User: The target is barrier-to-autointegration factor 1.

Target sequence: MSSTSKKHQSFCSEPMKGKPVTALPGIGPGCASQLQSQGYHKATDVFGHYLTVNENRNEFQDWLKDQSGANAKQQGDCYKAMRDWSDNNL

Starting antibody Fv, numbered sequentially along each chain: VH: QITLKESGPTLVKPTQTLTLTCTVSGFSLAFNLINWIRQPPGKALEWLGVIVLEELKLYNAAFMSRLTITKDNSKNQVVLTMNNMDPVDTATYYCARSTKLSDRLILAYWGQGTLVTVSS VL: DIQMTQSPSSLSASVGDRVTITCKASQDISNLLAWYQQKPGKAPKLLIYDASTRLTGVPDRFSGSGYGTDFTFTISSLQPEDIATYFCQQTKYFNPTFGQGTKLEIK

Modelled complex:
């Protein structure tokens, strides 16, 4: 909640379908541009990887760092958004 | 009360496309993950893939070029399509529900299975 | 992919015997392992998850243990209805993988 409160609340309470990676909590324009250059355009592409690593925090955050240049805070914010969206919607 | 049932049995010729329908009851398809698994005669089970959302599927890399999994929540149906079938694809095919609460892929509920034979 | 290797591939035992089946993972899977029973012509039935947790309704004679790479499944007193093939499955990583199975017969 406290990390990106408005963006986090919106993301986790809404359907993920059609949302760009720029809608992901913790993902600013620089990280979004890097993700897009690696072929990750939609929020569901990032969530797909979260599931591929079986929701493992360290593996997800390491991947996000590698693919987007995200710092530790951005990595954590995005992971919590994946977890909370999953808990709310699946 | 919870049931899953695969369509079939099915005979297909090499190069043809397999289509299997899993019909479910006793739970909401919108909130549950449906997996497809197969078992060639006398061999180990092979996980094929899972559908999480209409737009989000995860496939076993060995099969992903040939697989499509879709679902229709209103019909309680999950559909597996597998292109370019070969005799080595002969197996019993299962749909199964996994729990959504864990970092684990535990398969607690299975359909009865359907035999798919690929032969000229 | 994580390889799951079961031992033995088949075994024969008498009613009342203690039966032990082992499963080895090619890398650490913590306790994230399930055991299934498959009777001839039927779908697999989940018995145990998280290495040692019995699903509700599974008889007490079935048990499991292990952590990391080495896991054991035990039937404490074999019954005639336990004729089946038993499979392990790792549940830690996607592309979940299964052991090749152990066929259990009654002497």
């Amino acid at each position: 909640m406290s990390s990106t409160s408005k963006k986090h609340q919106s993301f986790c309470s809404e359907p993920m379908k059609g949302k760009p990676v720029t809608a992901l909590p913790g993902i600013g324009p620089g990280c979004a541009s890097q993700l897009q250059s690696q072929g990750y355009h939609k929020a569901t592409d990032v969530f797909g990887h979260y599931l591929t690593v079986n929701e493992n925090r360290n593996e997800f955050q390491d991947w996000l760092k590698d693919q987007s240049g995200a710092n530790a805070k951005q990595q954590g914010d995005c992971y919590k958004a994946m977890r909370d969206w999953s808990d709310n919607n699946l | 009360q919870i049931t899953l049932k695969e369509s079939g049995p099915t005979l297909v010729k090499p190069t043809q496309t397999l289509t299997l329908t899993c019909t479910v009851s006793g739970f909401s398809l919108a909130f549950n993950l449906i997996n497809w698994i197969r078992q060639p005669p006398g061999k180990a089970l092979e996980w094929l893939g899972v559908i999480v959302l209409e737009e989000l599927k995860l496939y076993n890399a060995a099969f992903m070029s040939r697989l499509t999994i879709t679902k229709d929540n209103s019909k309680n149906q999950v559909v597996l399509t597998m292109n370019n079938m070969d005799p080595v694809d002969t197996a019993t095919y299962y749909c199964a529900r996994s729990t959504k609460l864990s970092d684990r892929l535990i398969l607690a509920y299975w359909g009865q299975g359907t035999l798919v034979t690929v032969s000229s | 992919d994580i390889q799951m290797t079961q031992s033995p591939s088949s075994l024969s035992a008498s009613v009342g015997d203690r039966v032990t089946i082992t499963c080895k993972a090619s890398q650490d899977i913590s306790n994230l392992l399930a055991w299934y029973q498959q009777k001839p012509g039927k779908a697999p039935k989940l018995l145990i998850y998280d290495a040692s947790t019995r699903l509700t309704g599974v008889p007490d004679r079935f048990s499991g243990s292990g952590y990391g790479t080495d896991f054991t499944f035990t039937i404490s007193s074999l019954q005639p209805e336990d004729i089946a093939t038993y499979f392990c499955q790792q549940t830690k990583y996607f592309n979940p993988t299964f052991g090749q199975g152990t066929k259990l017969e009654i002497k």

Model: Every structure and binding effect discussed here is computed, not measured.

User: What does glutamine in place of light Phe94 do?

Model: Predicted binding is essentially unchanged, so phenylalanine stays. Its ring lies against target Leu51 and Thr52, while glutamine reaches only Thr52. Heavy Val52 also loses target Leu90, but a new salt bridge between heavy Glu54 and target Lys17 may compensate.

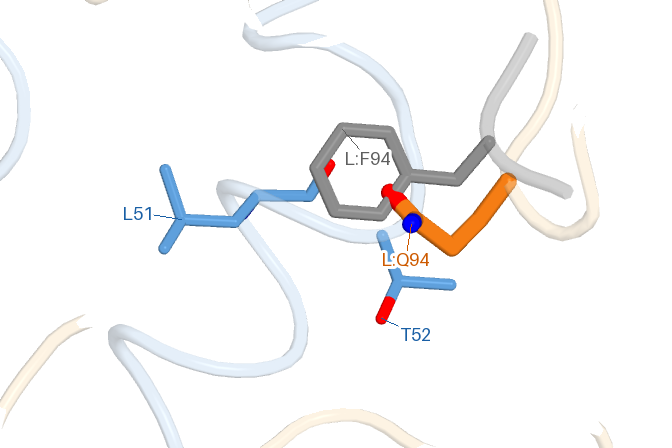
Light position 94 near Leu51 and Thr52, with the old phenylalanine gray, the new glutamine orange and target residues blue. Only one of the repeated predictions is pictured each time, with dashes for its possible hydrogen bonds; the text follows the consensus of the predictions, so the two can differ.

User: And tyrosine in place of heavy Leu105?

Model: This is expected to enhance affinity greatly, and it is kept. Leucine has no lasting target contact. Tyrosine rests against target Leu51 and Glu55 and makes a backbone hydrogen bond with Asn54. Heavy Lys100 gains salt bridges to target Glu55 and Asp87, and heavy Leu33 meets target Leu90. The larger ring probably fills a gap and helps seat CDR-H3.

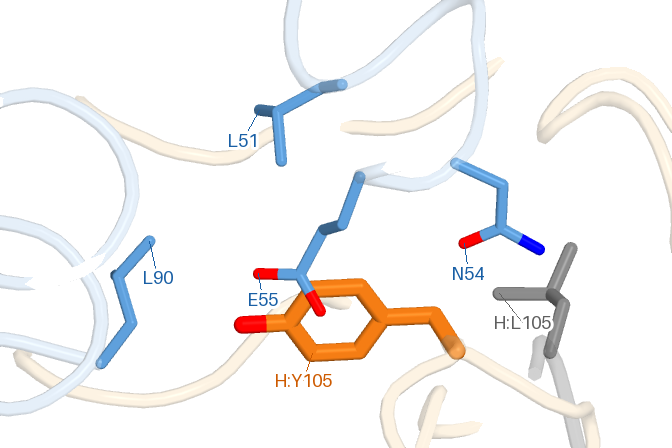
Tyrosine in place of heavy Leu105, with target Leu51, Asn54, Glu55 and Leu90.

User: What about tyrosine in place of heavy Phe31, with methionine in place of heavy Arg104?

Model: The mutant comes out far behind the best design so far in the prediction. Phenylalanine grazes target Asn89 and Leu90, whereas tyrosine presses against both and Trp85. Methionine preserves arginine's contact with target Asn54. These contacts don't explain the drop.

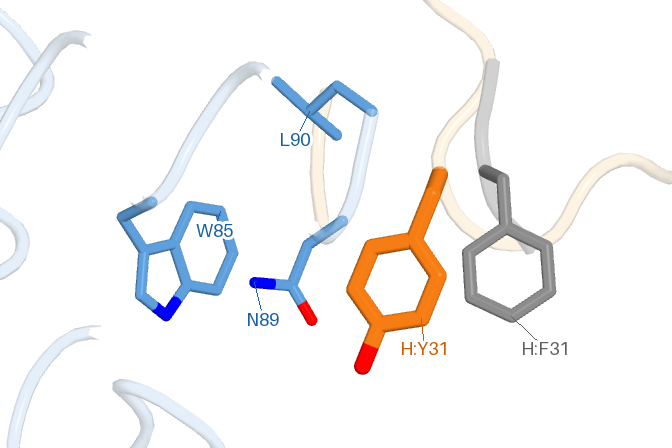
Tyrosine in place of heavy Phe31, with target Trp85, Asn89 and Leu90.

User: And lysine in place of heavy Phe31, with histidine in place of heavy Arg104?

Model: Predicted binding is improved, and both mutations carry forward. Lysine settles against target Leu90, which phenylalanine only brushes, and histidine still meets target Asn54. Neither can be credited separately.

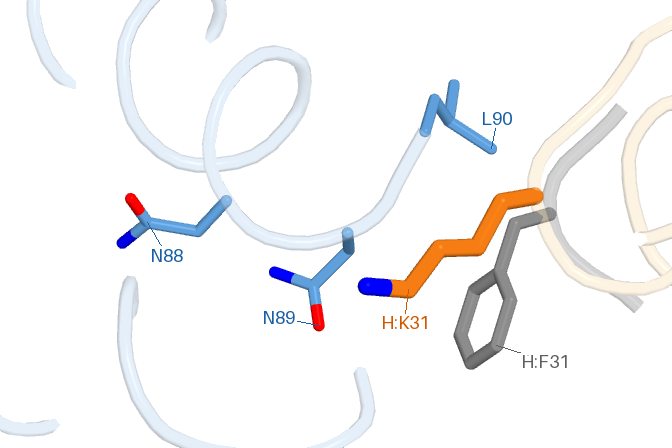
Lysine in place of heavy Phe31, with target Asn88, Asn89 and Leu90.

User: How does tyrosine in place of light Thr91 fare?

Model: It is expected to reduce affinity, so threonine stays. Either residue makes a backbone hydrogen bond with target Asn54, and the mutant adds contacts elsewhere, leaving the cause unclear.

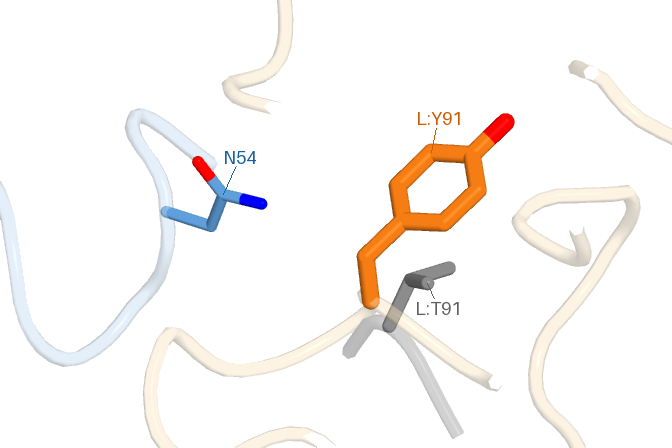
Tyrosine in place of light Thr91, with target Asn54.

User: What about asparagine in place of both light Lys92 and light Phe94?

Model: By the model, this mutant is much less likely to bind. Position 92 trades its salt bridge with target Glu59 for a hydrogen bond to Asn54. Position 94 still touches target Thr52, but their backbone hydrogen bond disappears, as does heavy Tyr105's with target Asn54. The lost charge pair and backbone links may together loosen the interface.

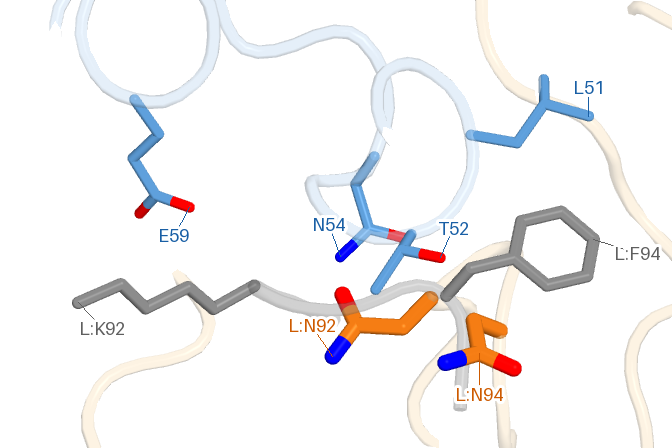
Asparagine in place of light Lys92 and Phe94, with target Leu51, Thr52, Asn54 and Glu59.

User: And tyrosine in place of heavy Val52, with phenylalanine in place of heavy Leu56?

Model: Predicted binding is sharply reduced. Tyrosine hydrogen-bonds to the backbone of target Asn89 but gives up Leu51. Phenylalanine keeps target Phe47 and exchanges Gly48 for Thr44 and Trp85, while heavy Leu53 loses Trp85. One or both rings may be too bulky for this hydrophobic patch.

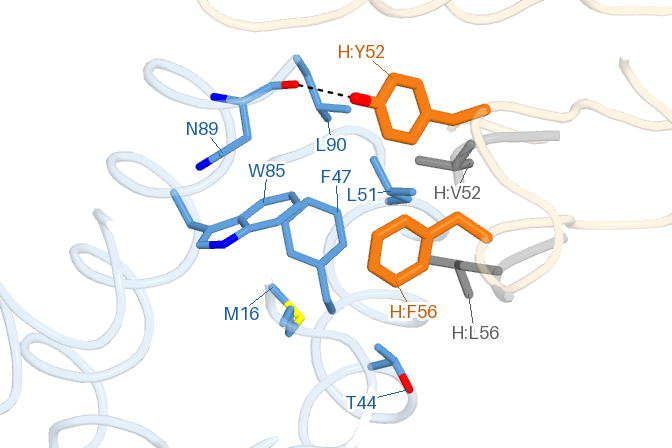
Tyrosine and phenylalanine in place of heavy Val52 and Leu56, near target Phe47, Leu51, Trp85 and Asn89.

User: What about glutamate in place of heavy Ala30, with histidine in place of heavy Lys100?

Model: The prediction puts this pair far behind. Glutamate loses alanine's faint contact with target Asn89. Histidine touches target Leu90 but lacks lysine's salt bridges to target Glu55 and Asp87. Being shorter and mostly neutral, it probably suits that acidic pair poorly.

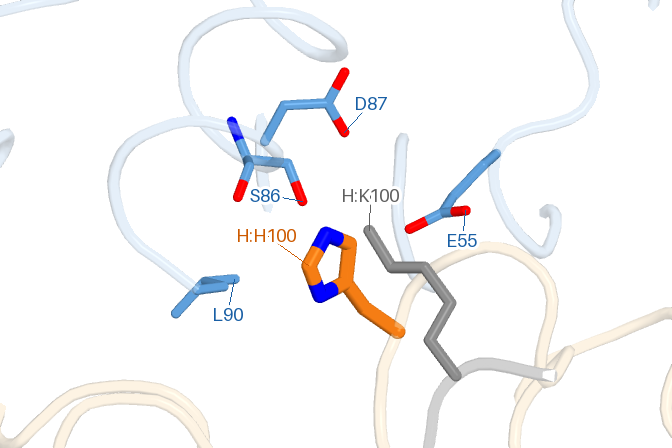
Histidine in place of heavy Lys100 near target Glu55, Asp87 and Leu90, with the old binder overlaid on the new pose.

User: And histidine in place of heavy Val52, with tyrosine in place of light Lys92?

Model: Together they are expected to reduce affinity greatly. Histidine keeps target Leu90 but loses Leu51, as tyrosine does at that position. Light Tyr92 offers target Glu59 a hydrogen bond instead of a salt bridge. Either loss could matter.

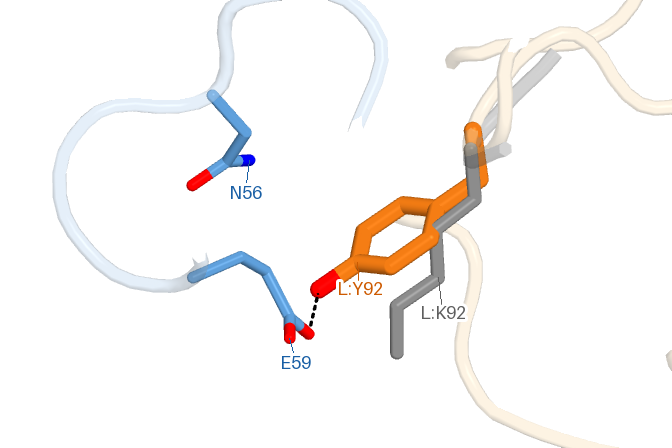
Tyrosine in place of light Lys92, with target Asn56 and Glu59.

User: What about isoleucine in place of heavy Val52, with leucine in place of light Phe94?

Model: This mutant comes out ahead in the prediction and becomes the best design so far. Isoleucine releases target Leu90 but holds Leu51. Leucine retains the packing and backbone hydrogen bond with target Thr52 and adds Leu51. Aliphatic side chains from both chains may fit well around that leucine, though their contributions aren't separated.

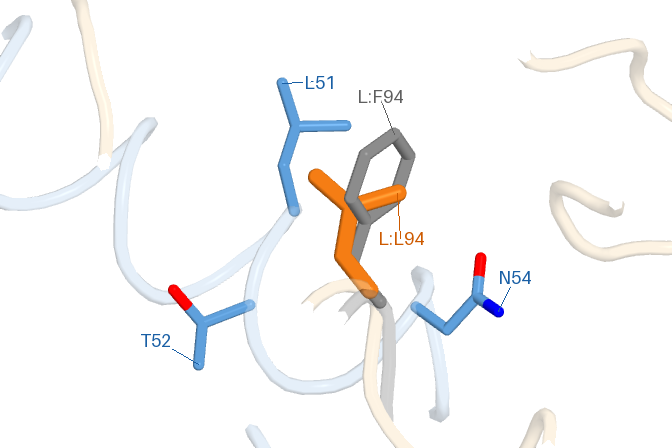
Leucine in place of light Phe94, with target Leu51, Thr52 and Asn54.

User: How does serine in place of heavy Leu56 fare?

Model: Binding is far less likely, by the model. Leucine covers target Phe47 and Gly48, while small, polar serine merely skims Thr44 and Gly48. Lost hydrophobic packing is the probable cause.

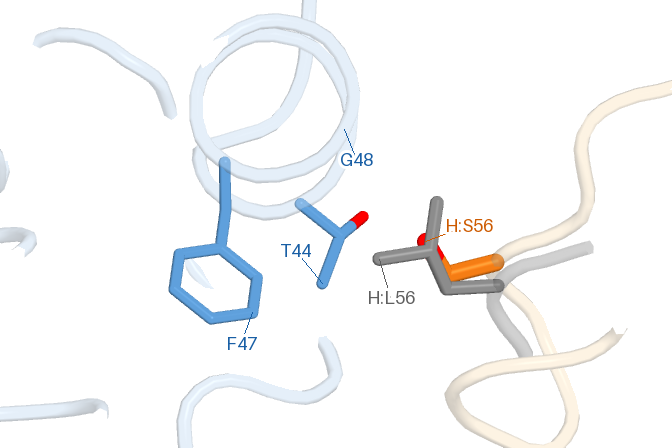
Serine in place of heavy Leu56, with target Thr44, Phe47 and Gly48.

User: And valine in place of heavy Leu33, with tyrosine in place of heavy Glu55?

Model: Predicted binding is reduced. The shorter valine no longer reaches target Leu90. Tyrosine touches target Lys17 and Thr44 as glutamate does, but removes a negative charge beside that lysine. Both changes may contribute.

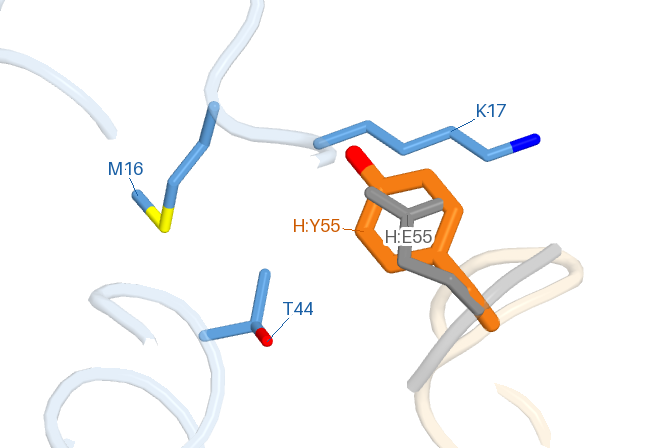
Tyrosine in place of heavy Glu55, with target Met16, Lys17 and Thr44.

User: What about isoleucine in place of heavy Lys31, with leucine in place of light Thr91?

Model: They come out behind in the prediction. Isoleucine keeps target Leu90 and adds Asn89, and leucine preserves the backbone hydrogen bond with target Asn54, so the contacts offer no clear reason.

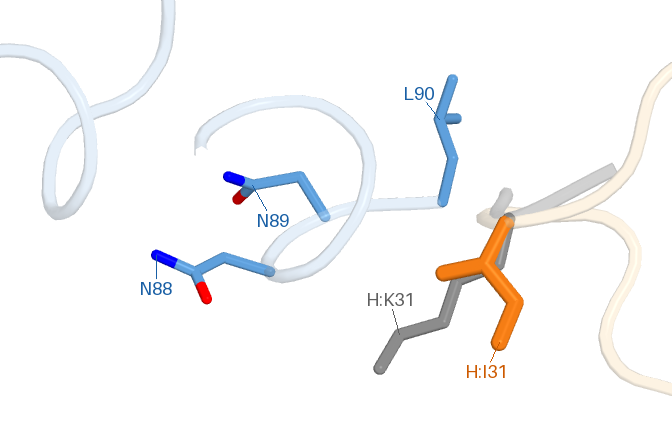
Isoleucine in place of heavy Lys31, with target Asn88, Asn89 and Leu90.

User: And tryptophan in place of heavy Glu55, with tyrosine in place of light Lys92?

Model: By the model, this mutant is less likely to bind. Tryptophan keeps target Lys17 and Thr44 and adds Trp85, but heavy Leu56 slips off target Gly48. Tyrosine again swaps the salt bridge with target Glu59 for a hydrogen bond. Extra aromatic contact seems a poor substitute for complementary charge here.

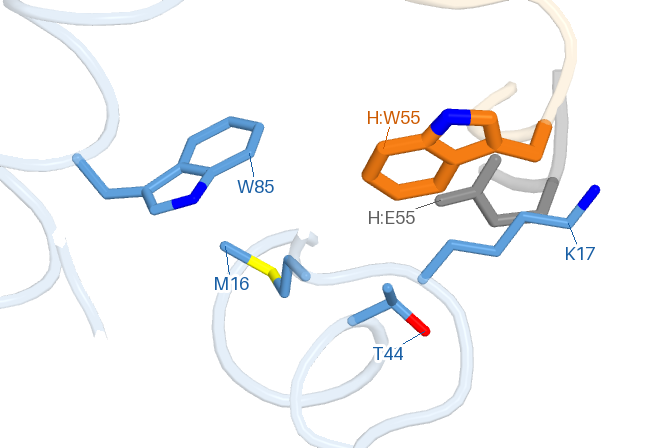
Tryptophan in place of heavy Glu55, with target Met16, Lys17, Thr44 and Trp85.

User: What about glutamate in place of heavy Ile52, with alanine in place of heavy Leu58?

Model: Predicted binding is greatly reduced. Beforehand, isoleucine sits against target Leu51, and leucine brushes target Gly48 and Thr52. The mutant cannot be placed reliably, so its contacts are unknown, though burying a charge against Leu51 would plausibly be costly.

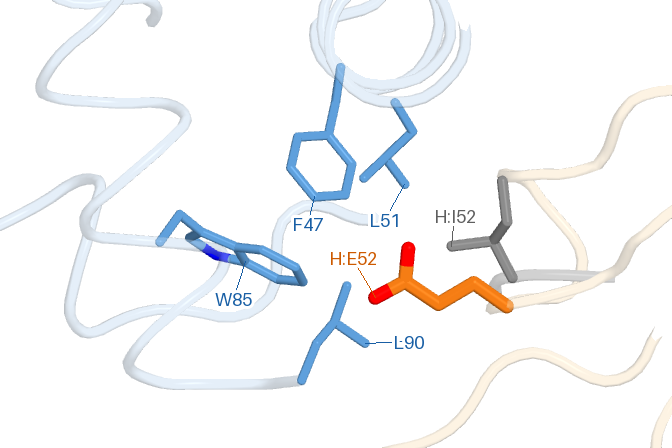
Glutamate in place of heavy Ile52, overlaid on the earlier pose, with target Phe47, Leu51, Trp85 and Leu90.

User: Which design is best overall?

Model: It carries heavy Lys31, Ile52, His104 and Tyr105 with light Leu94, and comes out far ahead of the start in the prediction.

Its sequence: VH: QITLKESGPTLVKPTQTLTLTCTVSGFSLAKNLINWIRQPPGKALEWLGVIILEELKLYNAAFMSRLTITKDNSKNQVVLTMNNMDPVDTATYYCARSTKLSDHYILAYWGQGTLVTVSS VL: DIQMTQSPSSLSASVGDRVTITCKASQDISNLLAWYQQKPGKAPKLLIYDASTRLTGVPDRFSGSGYGTDFTFTISSLQPEDIATYFCQQTKYLNPTFGQGTKLEIK

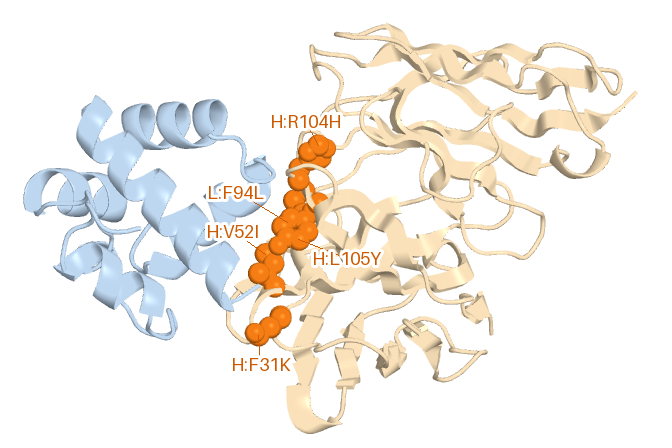
The final complex, with the target pale blue, the binder pale orange and changed side chains as orange spheres.

User: What does this target want from a binder?

Model: The predictions favor aliphatic side chains on its hydrophobic surface: heavy Ile52 and light Leu94 on target Leu51, heavy Leu56 on Phe47 and Gly48, heavy Leu53 on Trp85, and heavy Leu33 on Leu90. They also favor tyrosine at heavy 105 beside target Asn54 and Glu55, backbone hydrogen bonds to target Thr52 and Asn54, and positive charges facing the target's acids: heavy Lys100 for Glu55 and Asp87, light Lys92 for Glu59.

They disfavor serine at heavy 56 and tyrosine at light 91. Judging only from paired mutations, they also disfavor rings or charge at heavy 52, aromatics at heavy 55, and losing either salt-bridging lysine.